# Mutating a nanobody against a bacterial GIY-YIG domain-containing protein

The target is a bacterial GIY-YIG domain-containing protein.

Target sequence: MLWTVYVLVSNSSSRSYVGITKDLDRRLQQHNGELPGGARTTTHGRPWKIGVRYGPFEERGEAQRVEYEVKKRRGADRLVWVPAAPGI

Starting nanobody, numbered sequentially along the chain: QVQLVESGGGVVQPGRSLRLSCAASGFTFNDYAAGWYRQAPGKQRELVASIAGDGDPTNYADSVKGRFTISRDNSKNTMYLQMNSLKPEDTAVYYCATSGGDRSGGGPYWGQGTQVTVSS

Structure prediction before any mutation:
Amino acid sequence: MLWTVYVLVSNSSSRSYVGITKDLDRRLQQHNGELPGGARTTTHGRPWKIGVRYGPFEERGEAQRVEYEVKKRRGADRLVWVPAAPGI
Amino acid sequence: QVQLVESGGGVVQPGRSLRLSCAASGFTFNDYAAGWYRQAPGKQRELVASIAGDGDPTNYADSVKGRFTISRDNSKNTMYLQMNSLKPEDTAVYYCATSGGDRSGGGPYWGQGTQVTVSS
């Protein structure tokens, strides 16, 4: 399974959430309370939808570097970043 | 397999327009941010414009704001760059890119590029 960096956008607020996972469909269900194991910070703002994905990546470290870059951005900037080269 | 194919490049006079297209195949395009990079001879590759997966928001380099418009049609799995009021400094190879795709090995996918030359 490969790593995906994702940005979720709240349908009920202006909030976004950045994370990494090996199973985005399952992880989205967790954030929306359809499965156990979501994040405390996403219980408010449900339902969530996928705003953007990055990857997939074979290495967790590569996904973490991209996650860090995405988290440096705020709001809409998280949705429009296209990394310049493979591996970022 | 997974491909991005650019088209619409060419040689034009300053002040004219071109429309670039980027057709994606082999994956669902609409969850990925997409954009256009360009590289002129001897210069680093630079971002020109980018667009979120559902078409909003967009982002532009300062040098092209007001002249270029990025758009996408997810039903056609295609992204566009409308380039108006072209200048000689817009001369470059233009690359379509996405934040990812369905293929293992990670990273954004890139097209092979299309040449745009603005010359009198």

All structures and binding outcomes here are computed predictions, so experiments might show something different.

## Design 1: p.Gly106Pro

In CDR3, p.Gly106Pro seems to leave predicted affinity about intact. Gly106 forms a backbone hydrogen bond with target Pro56, whereas proline, which lacks an amide hydrogen, finds no lasting contact. That bond appears dispensable. The starting nanobody remains the parent sequence, on which the next design is built.

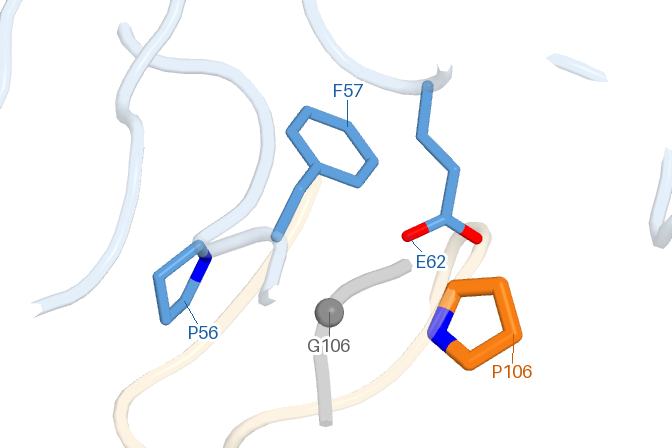
The p.Gly106Pro site, with the old residue gray, the new one orange, and target Pro56, Phe57 and Glu62 blue. Throughout, dashed lines are the polar contacts of just the one model drawn; a bond that most other predictions lack is treated as absent in the text.

## Design 2: p.Asp102Val/p.Ser104Met

The CDR3 variant p.Asp102Val/p.Ser104Met is predicted to associate about as readily as the parent sequence. Position 102 only grazes the target with either side chain. Met104 trades serine's contact with target Leu2 for one with Glu58, and binder Gly106 loses its hydrogen bond. Neither mutation is kept.

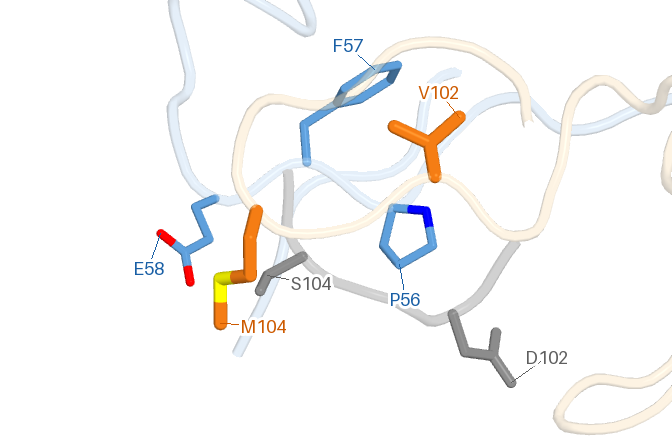
The p.Asp102Val/p.Ser104Met sites near target Pro56, Phe57 and Glu58, with the old binder overlaid on the new pose.

## Design 3: p.Asp102Ser/p.Gly106Ala

The computed outcome of p.Asp102Ser/p.Gly106Ala is essentially no change. Ser102 skims target Pro56 as aspartate does, Ala106 gives up the backbone bond to that proline, and binder Ser104 leaves target Leu2. This stretch of CDR3 probably contributes little, and the parent sequence stands.

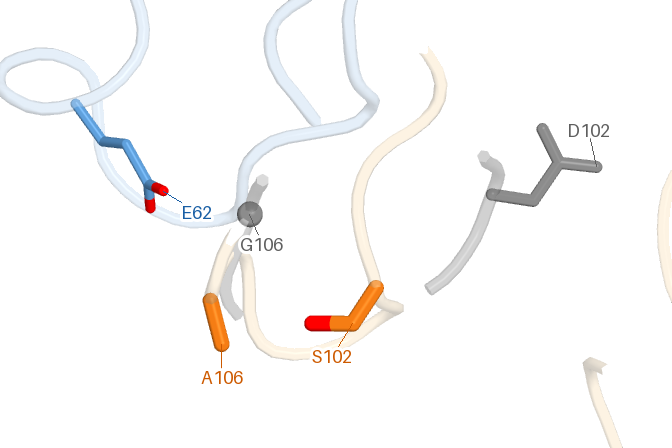
The p.Asp102Ser/p.Gly106Ala sites and target Glu62, with the old binder superimposed.

## Design 4: p.Ser104Arg

All told, the p.Ser104Arg variant is expected to bind much as the parent sequence does. Serine rests against target Leu2, while arginine only brushes target Glu58, forming no salt bridge despite their opposite charges. The mutation is dropped.

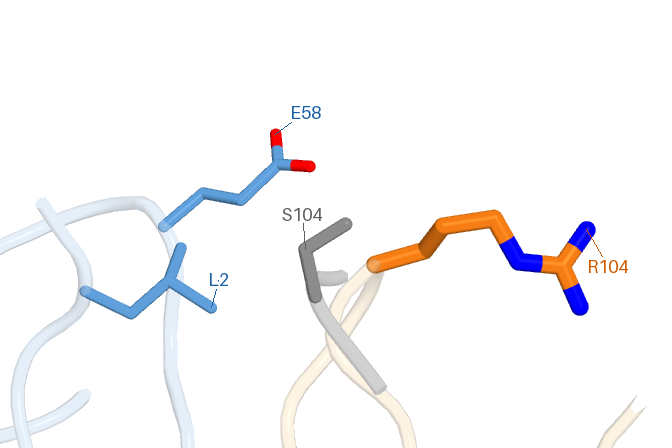
The p.Ser104Arg site with target Leu2 and Glu58.

## Design 5: p.Asp31Tyr

Here's what p.Asp31Tyr in CDR1 does: it greatly raises predicted affinity. Both residues lie against target Arg53, in a strand, and bond to it backbone to backbone, but tyrosine gives up aspartate's salt bridge.

No new contact explains the gain. An aromatic ring may suit arginine's flat guanidinium group while costing less to strip of water than a carboxylate. This design becomes the parent sequence.

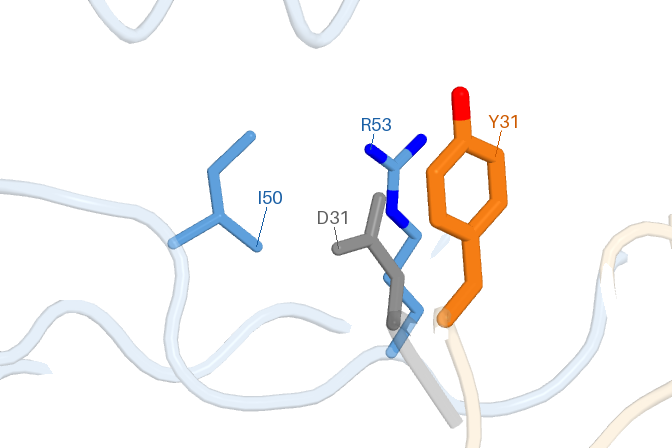
The p.Asp31Tyr site with target Ile50 and Arg53.

## Design 6: p.Arg103Pro

In CDR3, p.Arg103Pro seems to leave modelled affinity about where it is. Arginine and proline both make only glancing contact with target Leu2 and Pro56, so there may be little to lose. Binder Ser104 slips off Leu2, and the mutation is not retained.

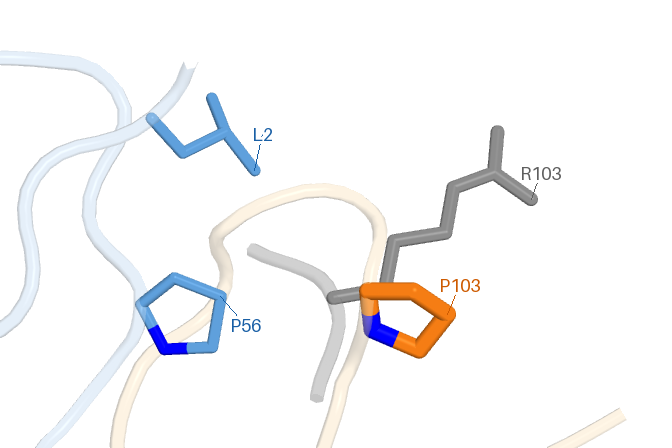
The p.Arg103Pro site with target Leu2 and Pro56.

## Design 7: p.Gly101Phe

With p.Gly101Phe in CDR3, the nanobody is predicted to associate about as readily as the parent sequence. Phenylalanine keeps glycine's backbone bond with target Gly55 and settles against Gly55, Phe57, Val66 and Pro83. Binder Arg103 replaces Ser104 against target Leu2 and gains a backbone bond with target Glu58. The contacts do not explain why these additions bring no benefit. The parent sequence is unchanged.

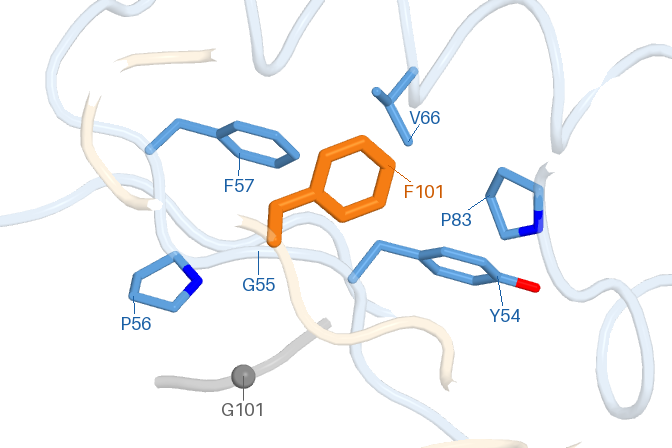
The p.Gly101Phe site among target Gly55, Phe57, Val66 and Pro83, with the old binder overlaid.

## Design 8: p.Tyr32Lys/p.Pro57Tyr

The predicted outcome of p.Tyr32Lys/p.Pro57Tyr is a large loss of binding. In CDR1, lysine puts a positive charge beside target Arg53, where tyrosine offers a neutral ring. In CDR2, Pro57 nestles against the target's helical Ala76, Leu79 and Val80, but Tyr57 misses Val80.

Binder Ala33 also loses Val80, and binder Tyr37 loses its hydrogen bonds to the target backbone. New salt bridges from binder Asp54 and Asp56 to target Lys49 evidently fail to compensate. Repulsion, poorer fit or both could be responsible, and the pair is discarded.

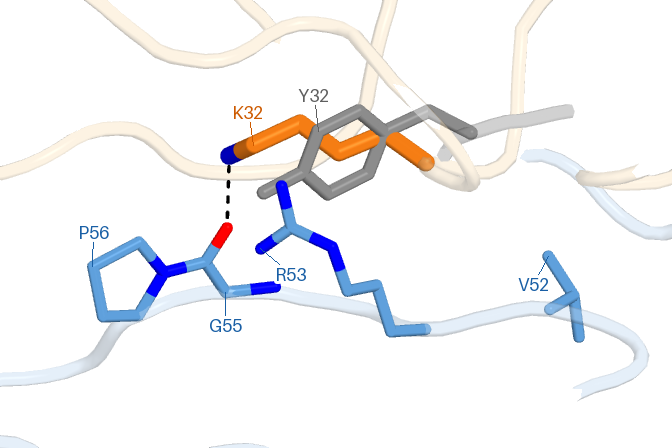
The p.Tyr32Lys site with target Val52, Arg53, Gly55 and Pro56.

## Design 9: p.Ser99Thr/p.Gly100Leu

Overall, the CDR3 variant p.Ser99Thr/p.Gly100Leu is computed to bind more strongly. Thr99 preserves serine's hydrogen bonds to the backbone of target Arg53 and Gly55 and its contact with Tyr54, while also reaching Val82. Position 100 hardly meets the target before or after. Binder Arg103 gains contact with target Leu2 and a backbone bond with Glu58, and binder Pro108 meets target Ala84, while binder Ala33 and Ser104 lose contacts.

Threonine's extra methyl group plausibly helps by meeting the nonpolar valine, but neither mutation is tested alone. Both enter the parent sequence.

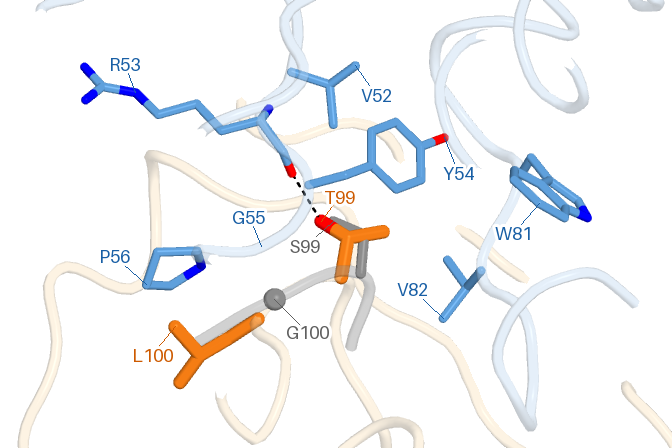
The p.Ser99Thr/p.Gly100Leu sites with target Arg53, Tyr54, Gly55, Pro56 and Val82.

## Design 10: p.Thr58Tyr/p.Thr98Met

Together, p.Thr58Tyr/p.Thr98Met sharply lower predicted affinity. CDR2 position 58 only grazes target Val80 either way, and CDR3 position 98 loses its faint touch on target Val82. Binder Arg103 loses its backbone bond with target Glu58, though binder Pro108 and Trp110 gain contacts. These small shifts do not readily explain so large a drop. Both threonines stay.

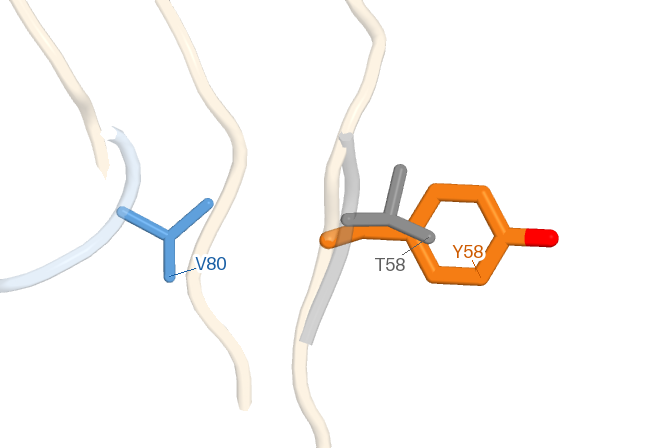
The p.Thr58Tyr site beside target Val80.

## Design 11: p.Gly101Phe

Tried on the current parent sequence, p.Gly101Phe seems to enhance predicted affinity. The backbone bond with target Gly55 persists, and phenylalanine adds contact with target Tyr54, Gly55, Phe57, Pro83 and Pro86, a largely nonpolar patch. Binder Arg103 gains a salt bridge with target Glu58.

Compared with design 7, the residue reaches target Tyr54 and Pro86 instead of Val66. Binder Thr99 and Leu100 may seat the loop differently, which suggests that a neutral mutation is worth retesting after its neighbors change. Phe101 is carried forward.

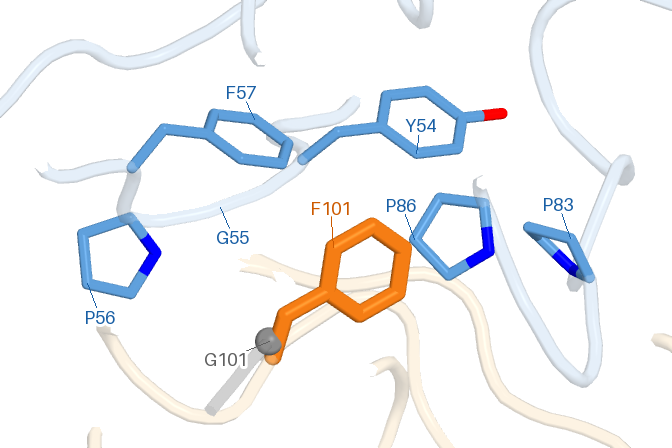
The p.Gly101Phe site among target Tyr54, Gly55, Phe57, Pro83 and Pro86.

## Design 12: p.Ser50Tyr

The CDR2 variant p.Ser50Tyr is predicted to associate far less readily than the parent sequence. Serine hydrogen-bonds to the backbone of target Val80 and fits against Val80 and Val82; tyrosine retains only the packing with Val80. Binder framework residue Tyr37 also loses its hold on target Val82 and Ala84, suggesting that the ring wedges the surfaces apart. Ser50 stays.

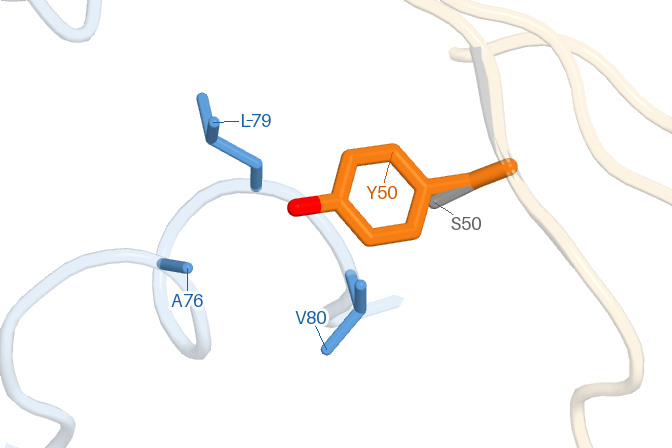
The p.Ser50Tyr site near target Ala76, Leu79 and Val80, with the old binder superimposed.

## Design 13: p.Pro57Leu/p.Pro108Trp

For modelled engagement of the target, p.Pro57Leu/p.Pro108Trp brings a large loss. Leu57 keeps target Ala76 and Val80 but loses Leu79. CDR3 position 108 shifts from target Ala84 to Pro83, which binder Phe101 no longer reaches, and binder Tyr37 switches a hydrogen bond from Ala84 to Pro83. Tryptophan may compete with Phe101, or leucine may fit the helix poorly. Neither is kept.

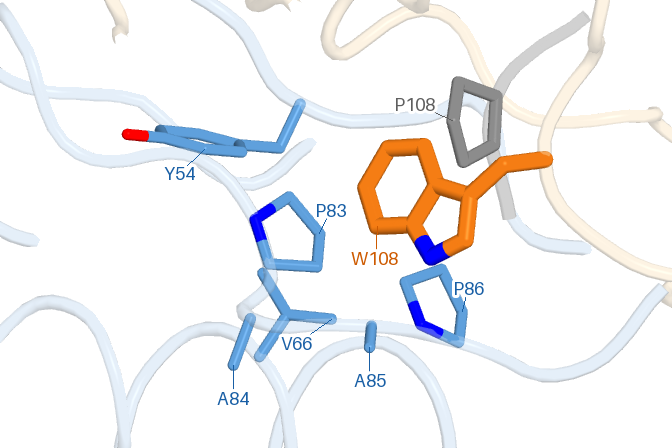
The p.Pro108Trp site with target Tyr54, Val66 and Pro83 through Pro86.

## Design 14: p.Thr58Ile

On balance, the p.Thr58Ile variant is expected to bind about as well as the parent sequence. Isoleucine, like threonine, scarcely reaches target Val80, and binder Asn59 loses contact with that valine at no apparent cost. Threonine's hydroxyl seems unnecessary, but the mutation is not adopted.

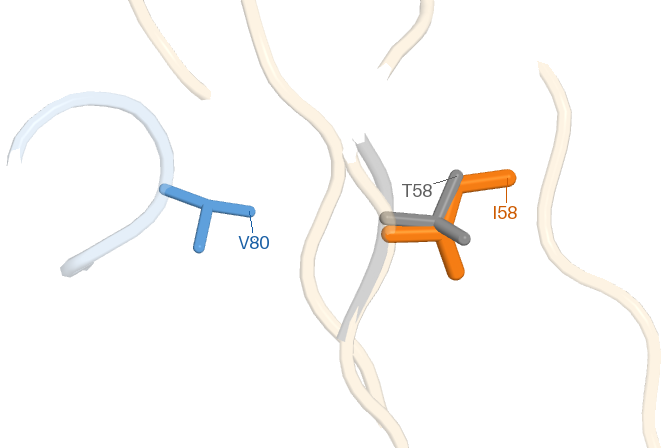
The p.Thr58Ile site beside target Val80.

## Design 15: p.Thr99Tyr

Here's what p.Thr99Tyr does: it greatly lowers computed affinity. Tyrosine still meets target Tyr54 and Val82 and adds Pro83, but forfeits the hydrogen bonds to Arg53 and Gly55. Binder Tyr37 loses its bonds to the target backbone too. A site that accepts serine and threonine is probably too tight for a ring, and Thr99 stays.

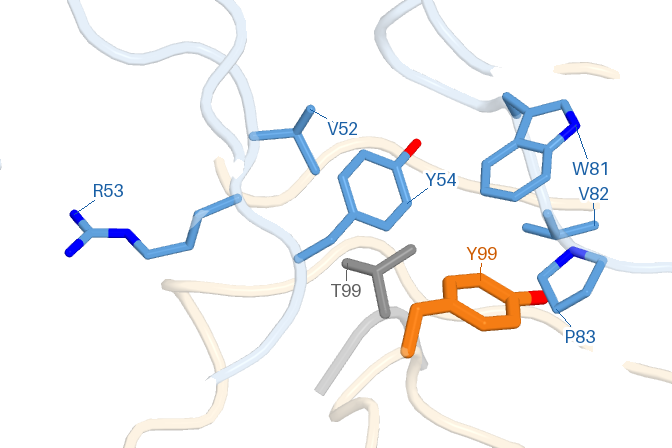
The p.Thr99Tyr site with target Arg53, Tyr54, Val82 and Pro83.

## Design 16: p.Gly105Arg

In CDR3, p.Gly105Arg seems to leave predicted affinity essentially intact. Glycine lightly brushes target Phe57, Glu62 and Pro86, while arginine makes no persistent contact and may face solvent. The parent sequence stands.

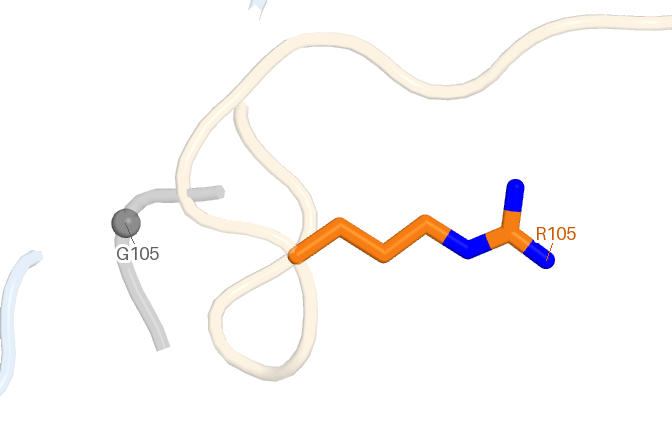
The p.Gly105Arg site with the old binder overlaid and no target residue near enough to draw.

## Design 17: p.Gly35Tyr

The CDR1 variant p.Gly35Tyr is modelled as associating far less readily than the parent sequence. Glycine just reaches target Val82, whereas tyrosine presses against Val82 and Pro83. Binder Tyr37 loses its hydrogen bond to Val82, and binder Thr99 loses its contact there. Although binder Leu47, Pro108 and Trp110 find new contacts, the ring probably displaces more useful ones. Gly35 stays.

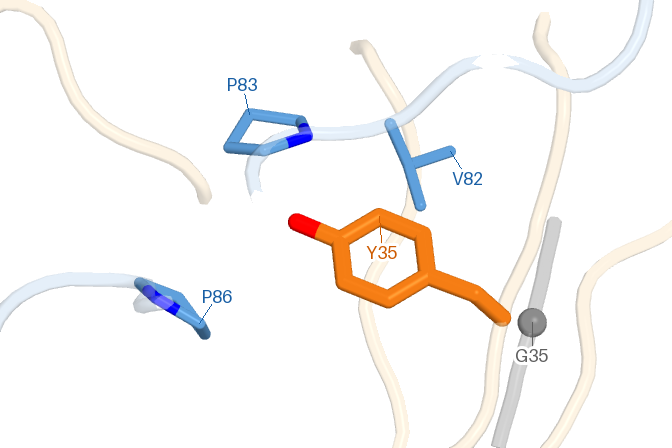
The p.Gly35Tyr site with target Val82, Pro83 and Pro86.

## The final design and what this target wants

The best overall is design 11, carrying p.Asp31Tyr/p.Ser99Thr/p.Gly100Leu/p.Gly101Phe. It has a confidently modelled interface and is predicted to bind far better than the starting nanobody.

Final sequence: QVQLVESGGGVVQPGRSLRLSCAASGFTFNYYAAGWYRQAPGKQRELVASIAGDGDPTNYADSVKGRFTISRDNSKNTMYLQMNSLKPEDTAVYYCATTLFDRSGGGPYWGQGTQVTVSS

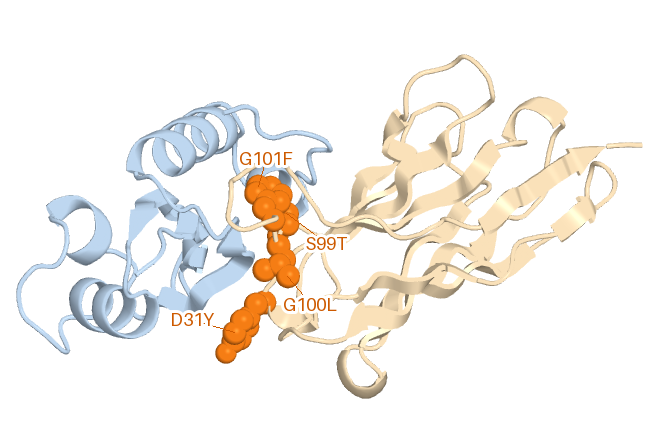
The final complex, with the target pale blue, the binder pale orange and the mutated side chains as orange spheres.

The predictions favor a binder that hydrogen-bonds to the target backbone along Arg53 to Gly55 and Val80 to Ala84. On the binder, that means tyrosines at 31 and 32 against target Arg53, small hydroxyl-bearing side chains at 50 and 99, and framework Tyr37. They also favor Phe101 on the target's aromatic and proline-rich patch, when accompanied by Thr99 and Leu100. Binder Pro57 appears to suit the helix, though its replacements are tested only alongside other mutations.

The predictions argue against bulky rings at binder positions 35, 50 and 99, each of which costs Tyr37 hydrogen bonding. Less certainly, they disfavor lysine at 32, tryptophan at 108, and Tyr58 paired with Met98. The mutations tried at 102 through 106 make little difference. Added bulk seems to help only where the central hydrogen bonds to the target backbone survive.